Engineer: The target is a glycosyltransferase family 2 protein from Escherichia coli: MRKYENNIVISVIIPTYNNDKTIIEAIQSIVNVEMPVKYEVLVIDDGSVDQTSNLIAEYISQRKDNTIKYFLSKKTVV

The starting binder is a nanobody: QVQLQESGGGLVQAGGSLRLSCTVSGRISDTSILGWFRQAAGKGREFVAAMLWSDGRTYHTDSVKGRFTISKDSAKNTMYLQMNSLKPEDTAVYYCAHEDYDKDGGISFNFDNWGQGTQVTVSS

How does it sit, numbering each chain sequentially?

Analyst: All structures and binding effects here are computed, not measured. The binder's framework residues F37, F47, H60 and T61 meet the target helix around N54, A57, E58 and S61, with CDR2 alongside. In CDR3, I107 pairs backbones with target strand residue Y70, while F109 lies between helix and strand.

Engineer: What happens to binding with I107L+F109T? F109 rests against target A57, I60, S61 and Y70, beside I107's backbone bond.

Analyst: It probably deteriorates sharply. No reliable pose emerges. Threonine may be too small and polar for that patch, though either substitution could be responsible.

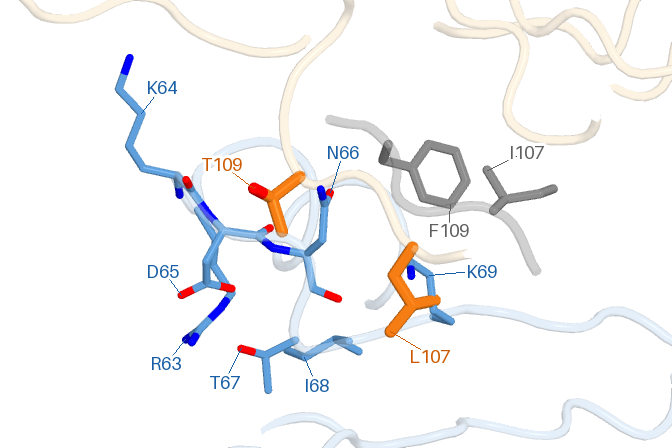
I107L+F109T is overlaid on the earlier pose near target N66 and K69, with old side chains gray, new ones orange and target residues blue. Here and below, any dashes link polar atoms that lie close in one sampled model; the text counts only contacts that most of the models share.

Engineer: Predict the consequence of I107V+S108R, which changes the neighbors of target Y70 and K69.

Analyst: Probably much weaker engagement, without a convincing pose. Arginine may repel that lysine.

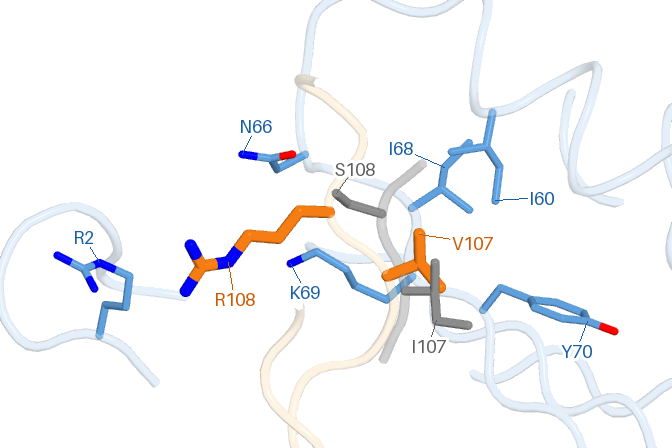
I107V+S108R is overlaid on the earlier pose near target K69 and Y70.

Engineer: K103 grazes target F71, and F109 spans helix and strand. Which way would K103I+F109L move binding?

Analyst: Steeply downward, in the prediction. Placement is uncertain; leucine may not replace the ring's broad surface.

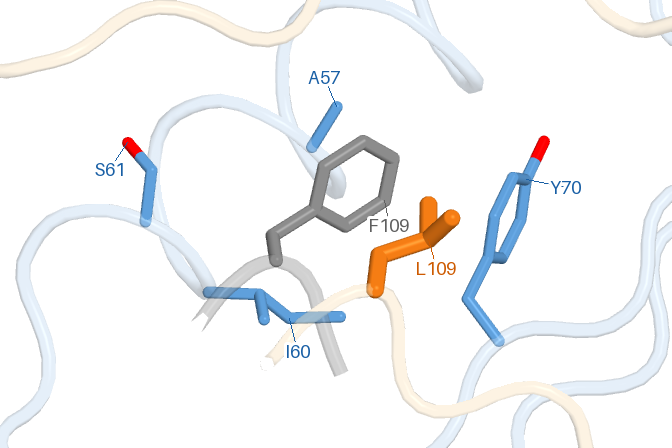
F109L appears with target A57, I60, S61 and Y70.

Engineer: What's G106Y+I107Y+N110P likely to do? G106 skims target K69 to F71, while I107 and N110 hydrogen-bond to target Y70 and N66.

Analyst: Likely diminish binding greatly. No pose is dependable, perhaps because two rings and a proline distort the loop.

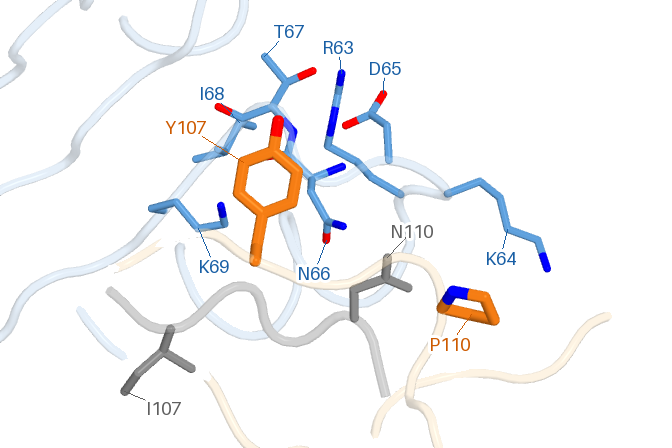
I107Y+N110P is overlaid on the earlier pose near target N66 and K69.

Engineer: S108 lies against target K69. Does S108D undermine the template, our best design so far?

Analyst: No, predicted binding improves, and this candidate becomes the template. D108 contacts target N66 and K69, although N110 loses its hydrogen bond. Negative charge plausibly suits the lysine, but no salt bridge appears.

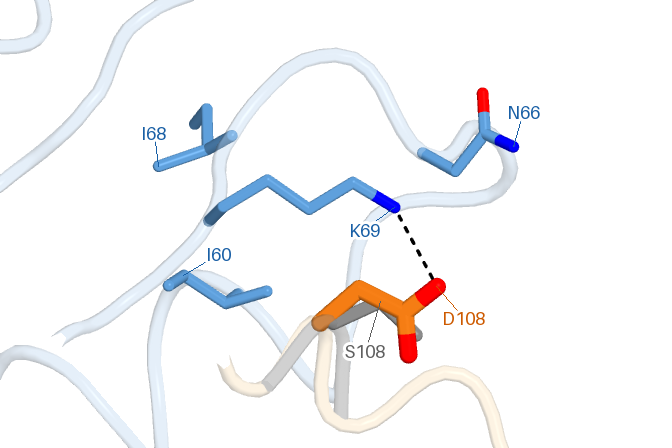
S108D appears with target N66 and K69.

Engineer: Is G106E, replacing the glycine skimming target K69 to F71, a predicted improvement?

Analyst: No, a large step backward, with no trustworthy pose. Despite the nearby lysine, this position may need glycine's smallness or backbone freedom.

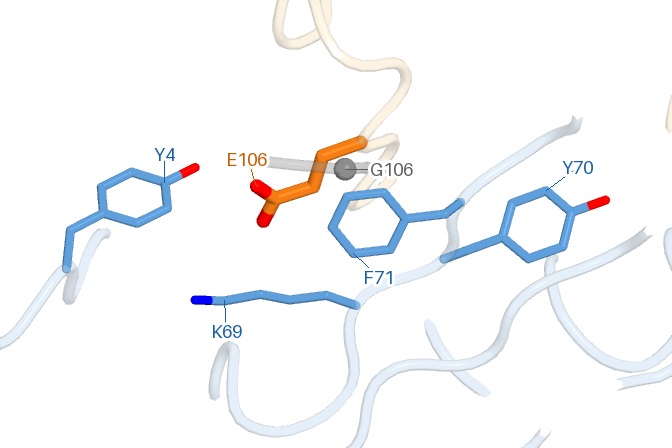
G106E appears with target K69, Y70 and F71.

Engineer: Y59 contacts target S53, A57 and Y70; D108 meets target N66 and K69. What happens with Y59F+D108P?

Analyst: Binding probably deteriorates badly, and the pose is unresolved. The missing hydroxyl could matter, or proline could disturb the adjacent strand pairing.

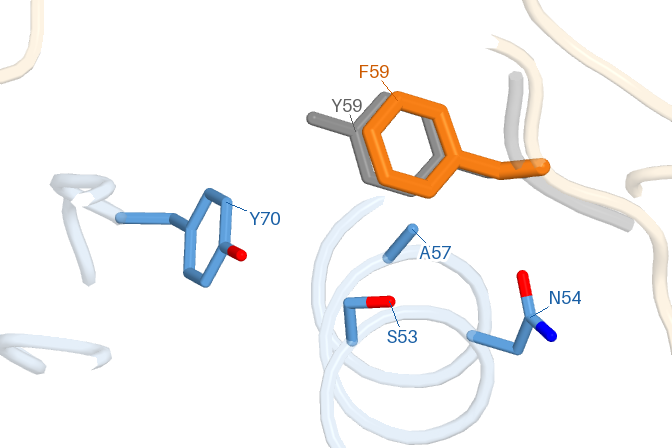
Y59F is overlaid on the earlier pose near target S53, A57 and Y70.

Engineer: Predict engagement for S54D+I107F+D108F. S54 has no lasting contact; the others meet target Y70, N66 and K69.

Analyst: Probably far weaker, with no clear placement. Adjacent phenylalanines may crowd the paired segment.

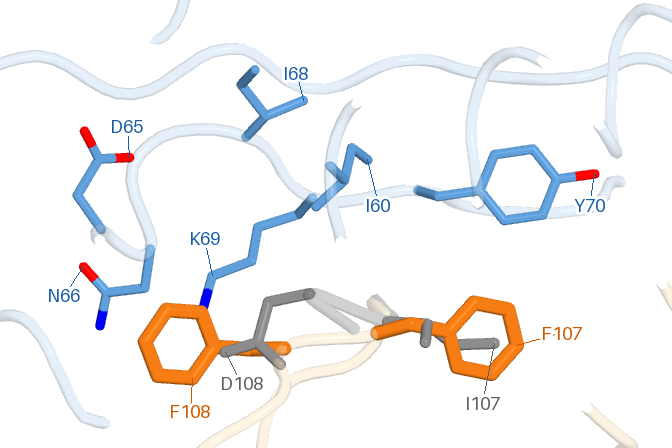
I107F+D108F is overlaid on the earlier pose near target N66, K69 and Y70.

Engineer: D102 has no regular partner, and D104 brushes target F71. Where would D102T+D104S move binding?

Analyst: Far downward, as modelled, with no reliable pose. Those sparse contacts don't explain it, though losing negative charge near target lysines might.

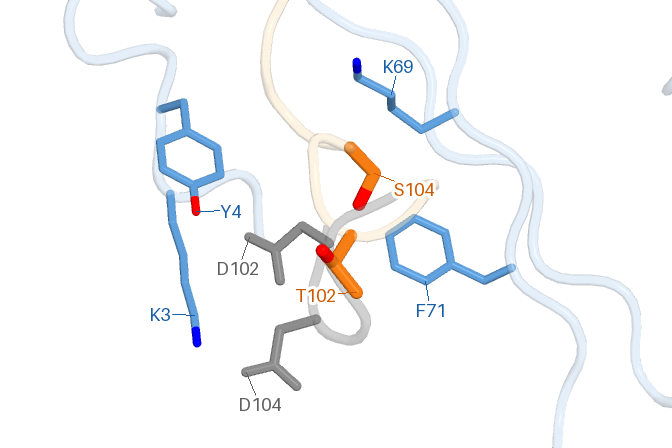
D102T+D104S is overlaid on the earlier pose near target K3, K69 and F71.

Engineer: R57 leans on target L72, D104 brushes target F71, and N110 grazes target D65 and N66. What's R57K+D104N+N110I likely to do?

Analyst: Likely diminish binding severely. Without a credible pose, lost packing, charge and polarity all remain possible causes.

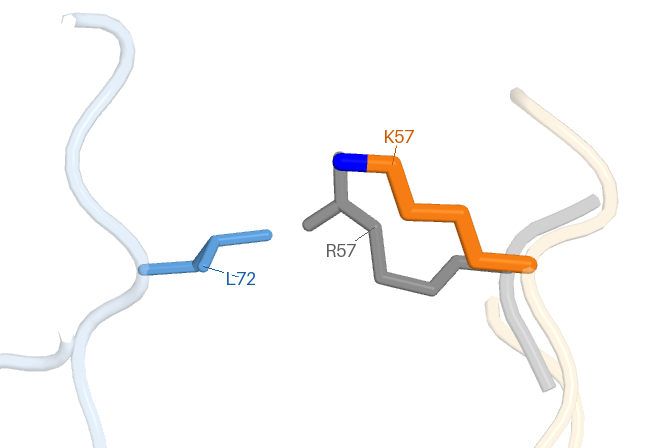
R57K is overlaid on the earlier pose near target L72.

Engineer: Does D102E+G105D+F109L undermine the template? D102 lacks a partner, G105 skims target K69 and F71, and F109 spans helix and strand.

Analyst: Yes, heavily, by prediction. Placement is again uncertain with leucine at 109, which makes it a suspect, though never isolated.

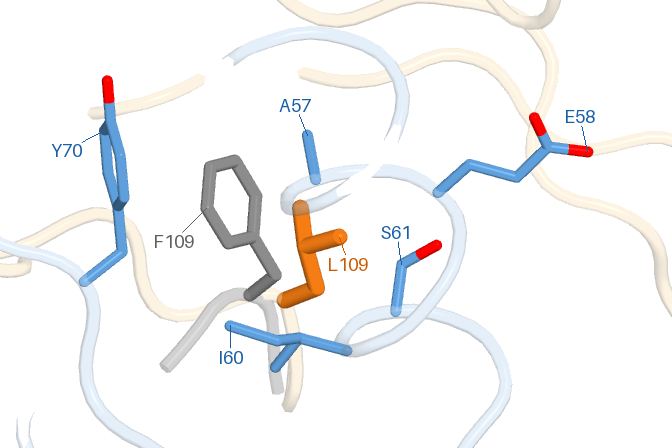
F109L is overlaid on the earlier pose near target A57, I60 and Y70.

Engineer: Is Y59R+D104N+G105R a predicted improvement? Y59 covers target S53, A57 and Y70; the other two graze target F71.

Analyst: No, a major setback, with no settled pose. Losing aromatic packing and adding positive charge could both hurt.

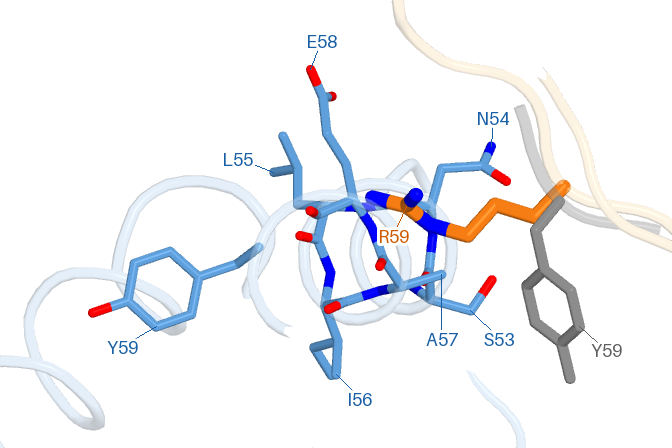
Y59R is overlaid on the earlier pose near target S53, N54 and A57.

Engineer: Neither S54 nor K103 consistently touches the target in this template. What happens with S54D+K103P?

Analyst: Binding probably improves, and both substitutions carry forward. D54 stays out of contact and P103 only brushes target F71, so contacts explain little. Proline may stiffen CDR3, or the more negative charge may help.

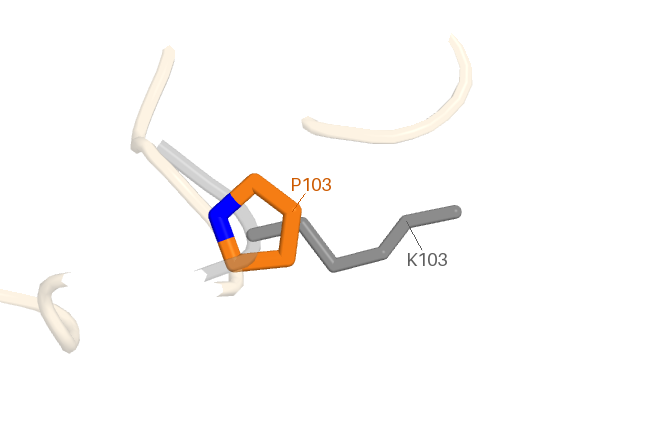
K103P appears with no target residue close enough to draw.

Engineer: Predict the consequence of I28L+Y101K+F109W. Only F109 has steady contacts, with target A57, I60, S61 and Y70.

Analyst: Probably stronger engagement, giving a new template. W109 covers the same patch, while L28 and K101 lack steady contacts. D102 and D104 now form salt bridges with target K69, suggesting a better-placed loop, though no single substitution can be credited.

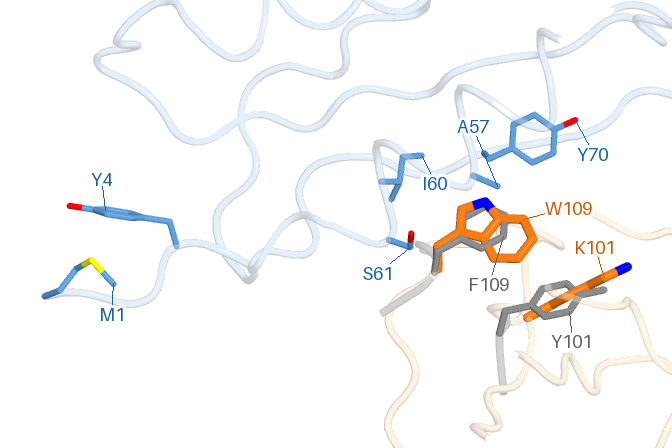
Y101K+F109W appears with target M1, Y4, I60 and Y70.

Engineer: I107 now rests against target Y70 besides pairing with its backbone. Which way would I107L move binding?

Analyst: Sharply downward, the prediction says. L107 keeps both interactions, so contacts don't explain it. Isoleucine's branching near the backbone may better support a strand shape.

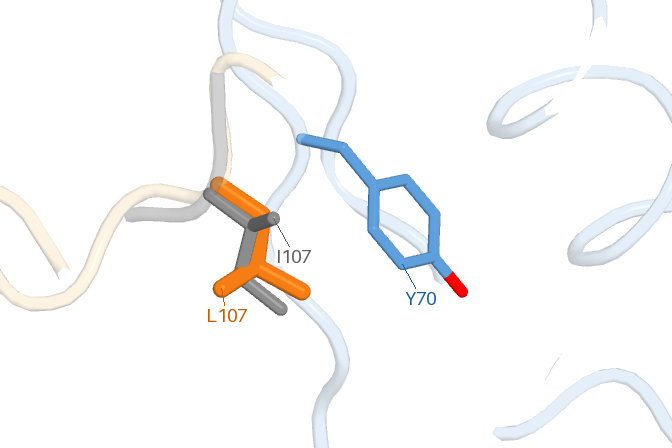
I107L appears with target Y70.

Engineer: W109 spans helix and strand, and N110 again hydrogen-bonds to target N66. What's W109F+N110Q likely to do?

Analyst: Likely enhance binding, and this candidate becomes the template. F109 keeps the same partners. Q110 hydrogen-bonds to the backbone of target I60 and R63 and lies against target D65, while D100 gains a backbone hydrogen bond to target K3. Glutamine's extra reach plausibly helps, though its effect isn't isolated.

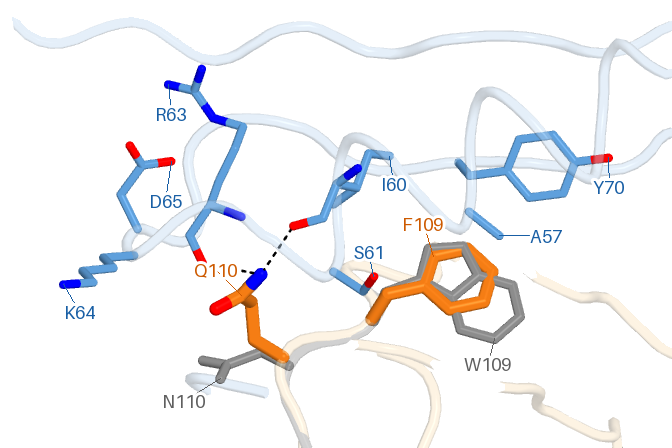
W109F+N110Q appears with target I60, R63, D65 and Y70.

Engineer: Does D100L+G106R+I107V undermine that? D100 bonds to target K3, G106 skims the target strand, and I107 pairs with it.

Analyst: Yes, predicted binding falls greatly. V107 keeps the pairing and R106 reaches target L42 and K69, but L100 merely grazes target M1. Both salt bridges to target K69 vanish, perhaps disrupted by arginine.

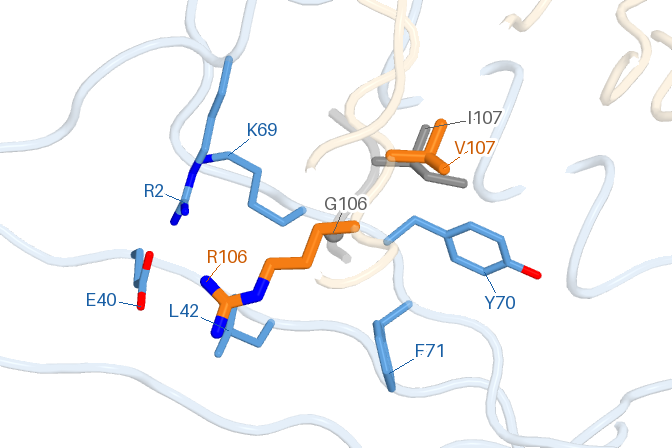
G106R+I107V appears with target L42, K69 and Y70.

Engineer: Is R57M+K101A+G105R a predicted improvement? R57 leans on target L72, K101 brushes target K3, and G105 skims target Y70 and F71.

Analyst: No, a large step backward. R105 reaches target Y4 and D108 meets target N66, but M57 only grazes target S53 and L72, and A101 loses contact. D100's bond to target K3 and D102's bridge to target K69 disappear, probably outweighing the gains.

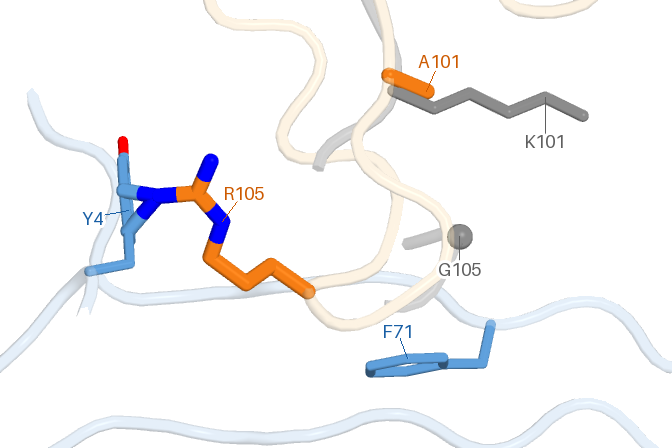
K101A+G105R appears near target Y4 and F71, with the old binder overlaid on the new pose.

Engineer: G106 skims the target strand, and D108 now only grazes target I60, N66 and I68. What happens with G106R+D108L?

Analyst: Binding probably deteriorates markedly. The pose shifts, both new residues contact target K69, and Q110 gains a bond to target D65's backbone. However, D100 loses its bond to target K3 and D102 its bridge to target K69. Packing against that lysine seems a poor substitute for pairing with its charge.

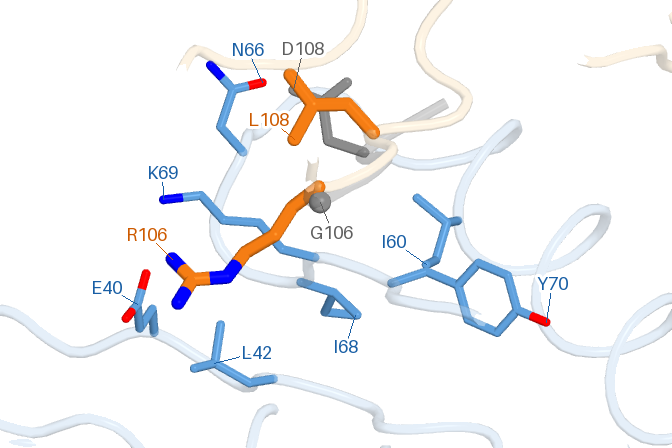
G106R+D108L appears with target L42, N66 and K69.

Engineer: Which design is best overall?

Analyst: The one carrying I28L+S54D+Y101K+K103P+S108D+N110Q, confidently placed and predicted to bind far better than the start: QVQLQESGGGLVQAGGSLRLSCTVSGRLSDTSILGWFRQAAGKGREFVAAMLWDDGRTYHTDSVKGRFTISKDSAKNTMYLQMNSLKPEDTAVYYCAHEDKDPDGGIDFQFDNWGQGTQVTVSS

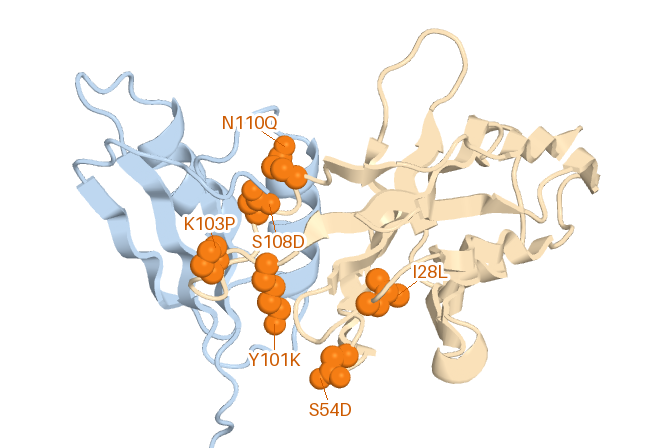
The final complex shows the target pale blue, the binder pale orange and side chains differing from the start as orange spheres.

Engineer: What does this target want from a binder?

Analyst: The predictions favor aromatic binder residues against the target helix: F37, F47, Y59, and phenylalanine or tryptophan at 109. H60 and T61 add hydrogen bonds, though the framework is never varied. They also favor isoleucine at 107 pairing with target Y70, glutamine at 110 reaching the target backbone, and aspartates at 100, 102 and 104 facing target K3 and K69, with another at 108.

They disfavor glutamate at 106 and leucine at 107, each harmful alone. Combined substitutions suggest also keeping R57 and the glycines at 105 and 106, and avoiding nonaromatic residues at 109 or arginine near target K69.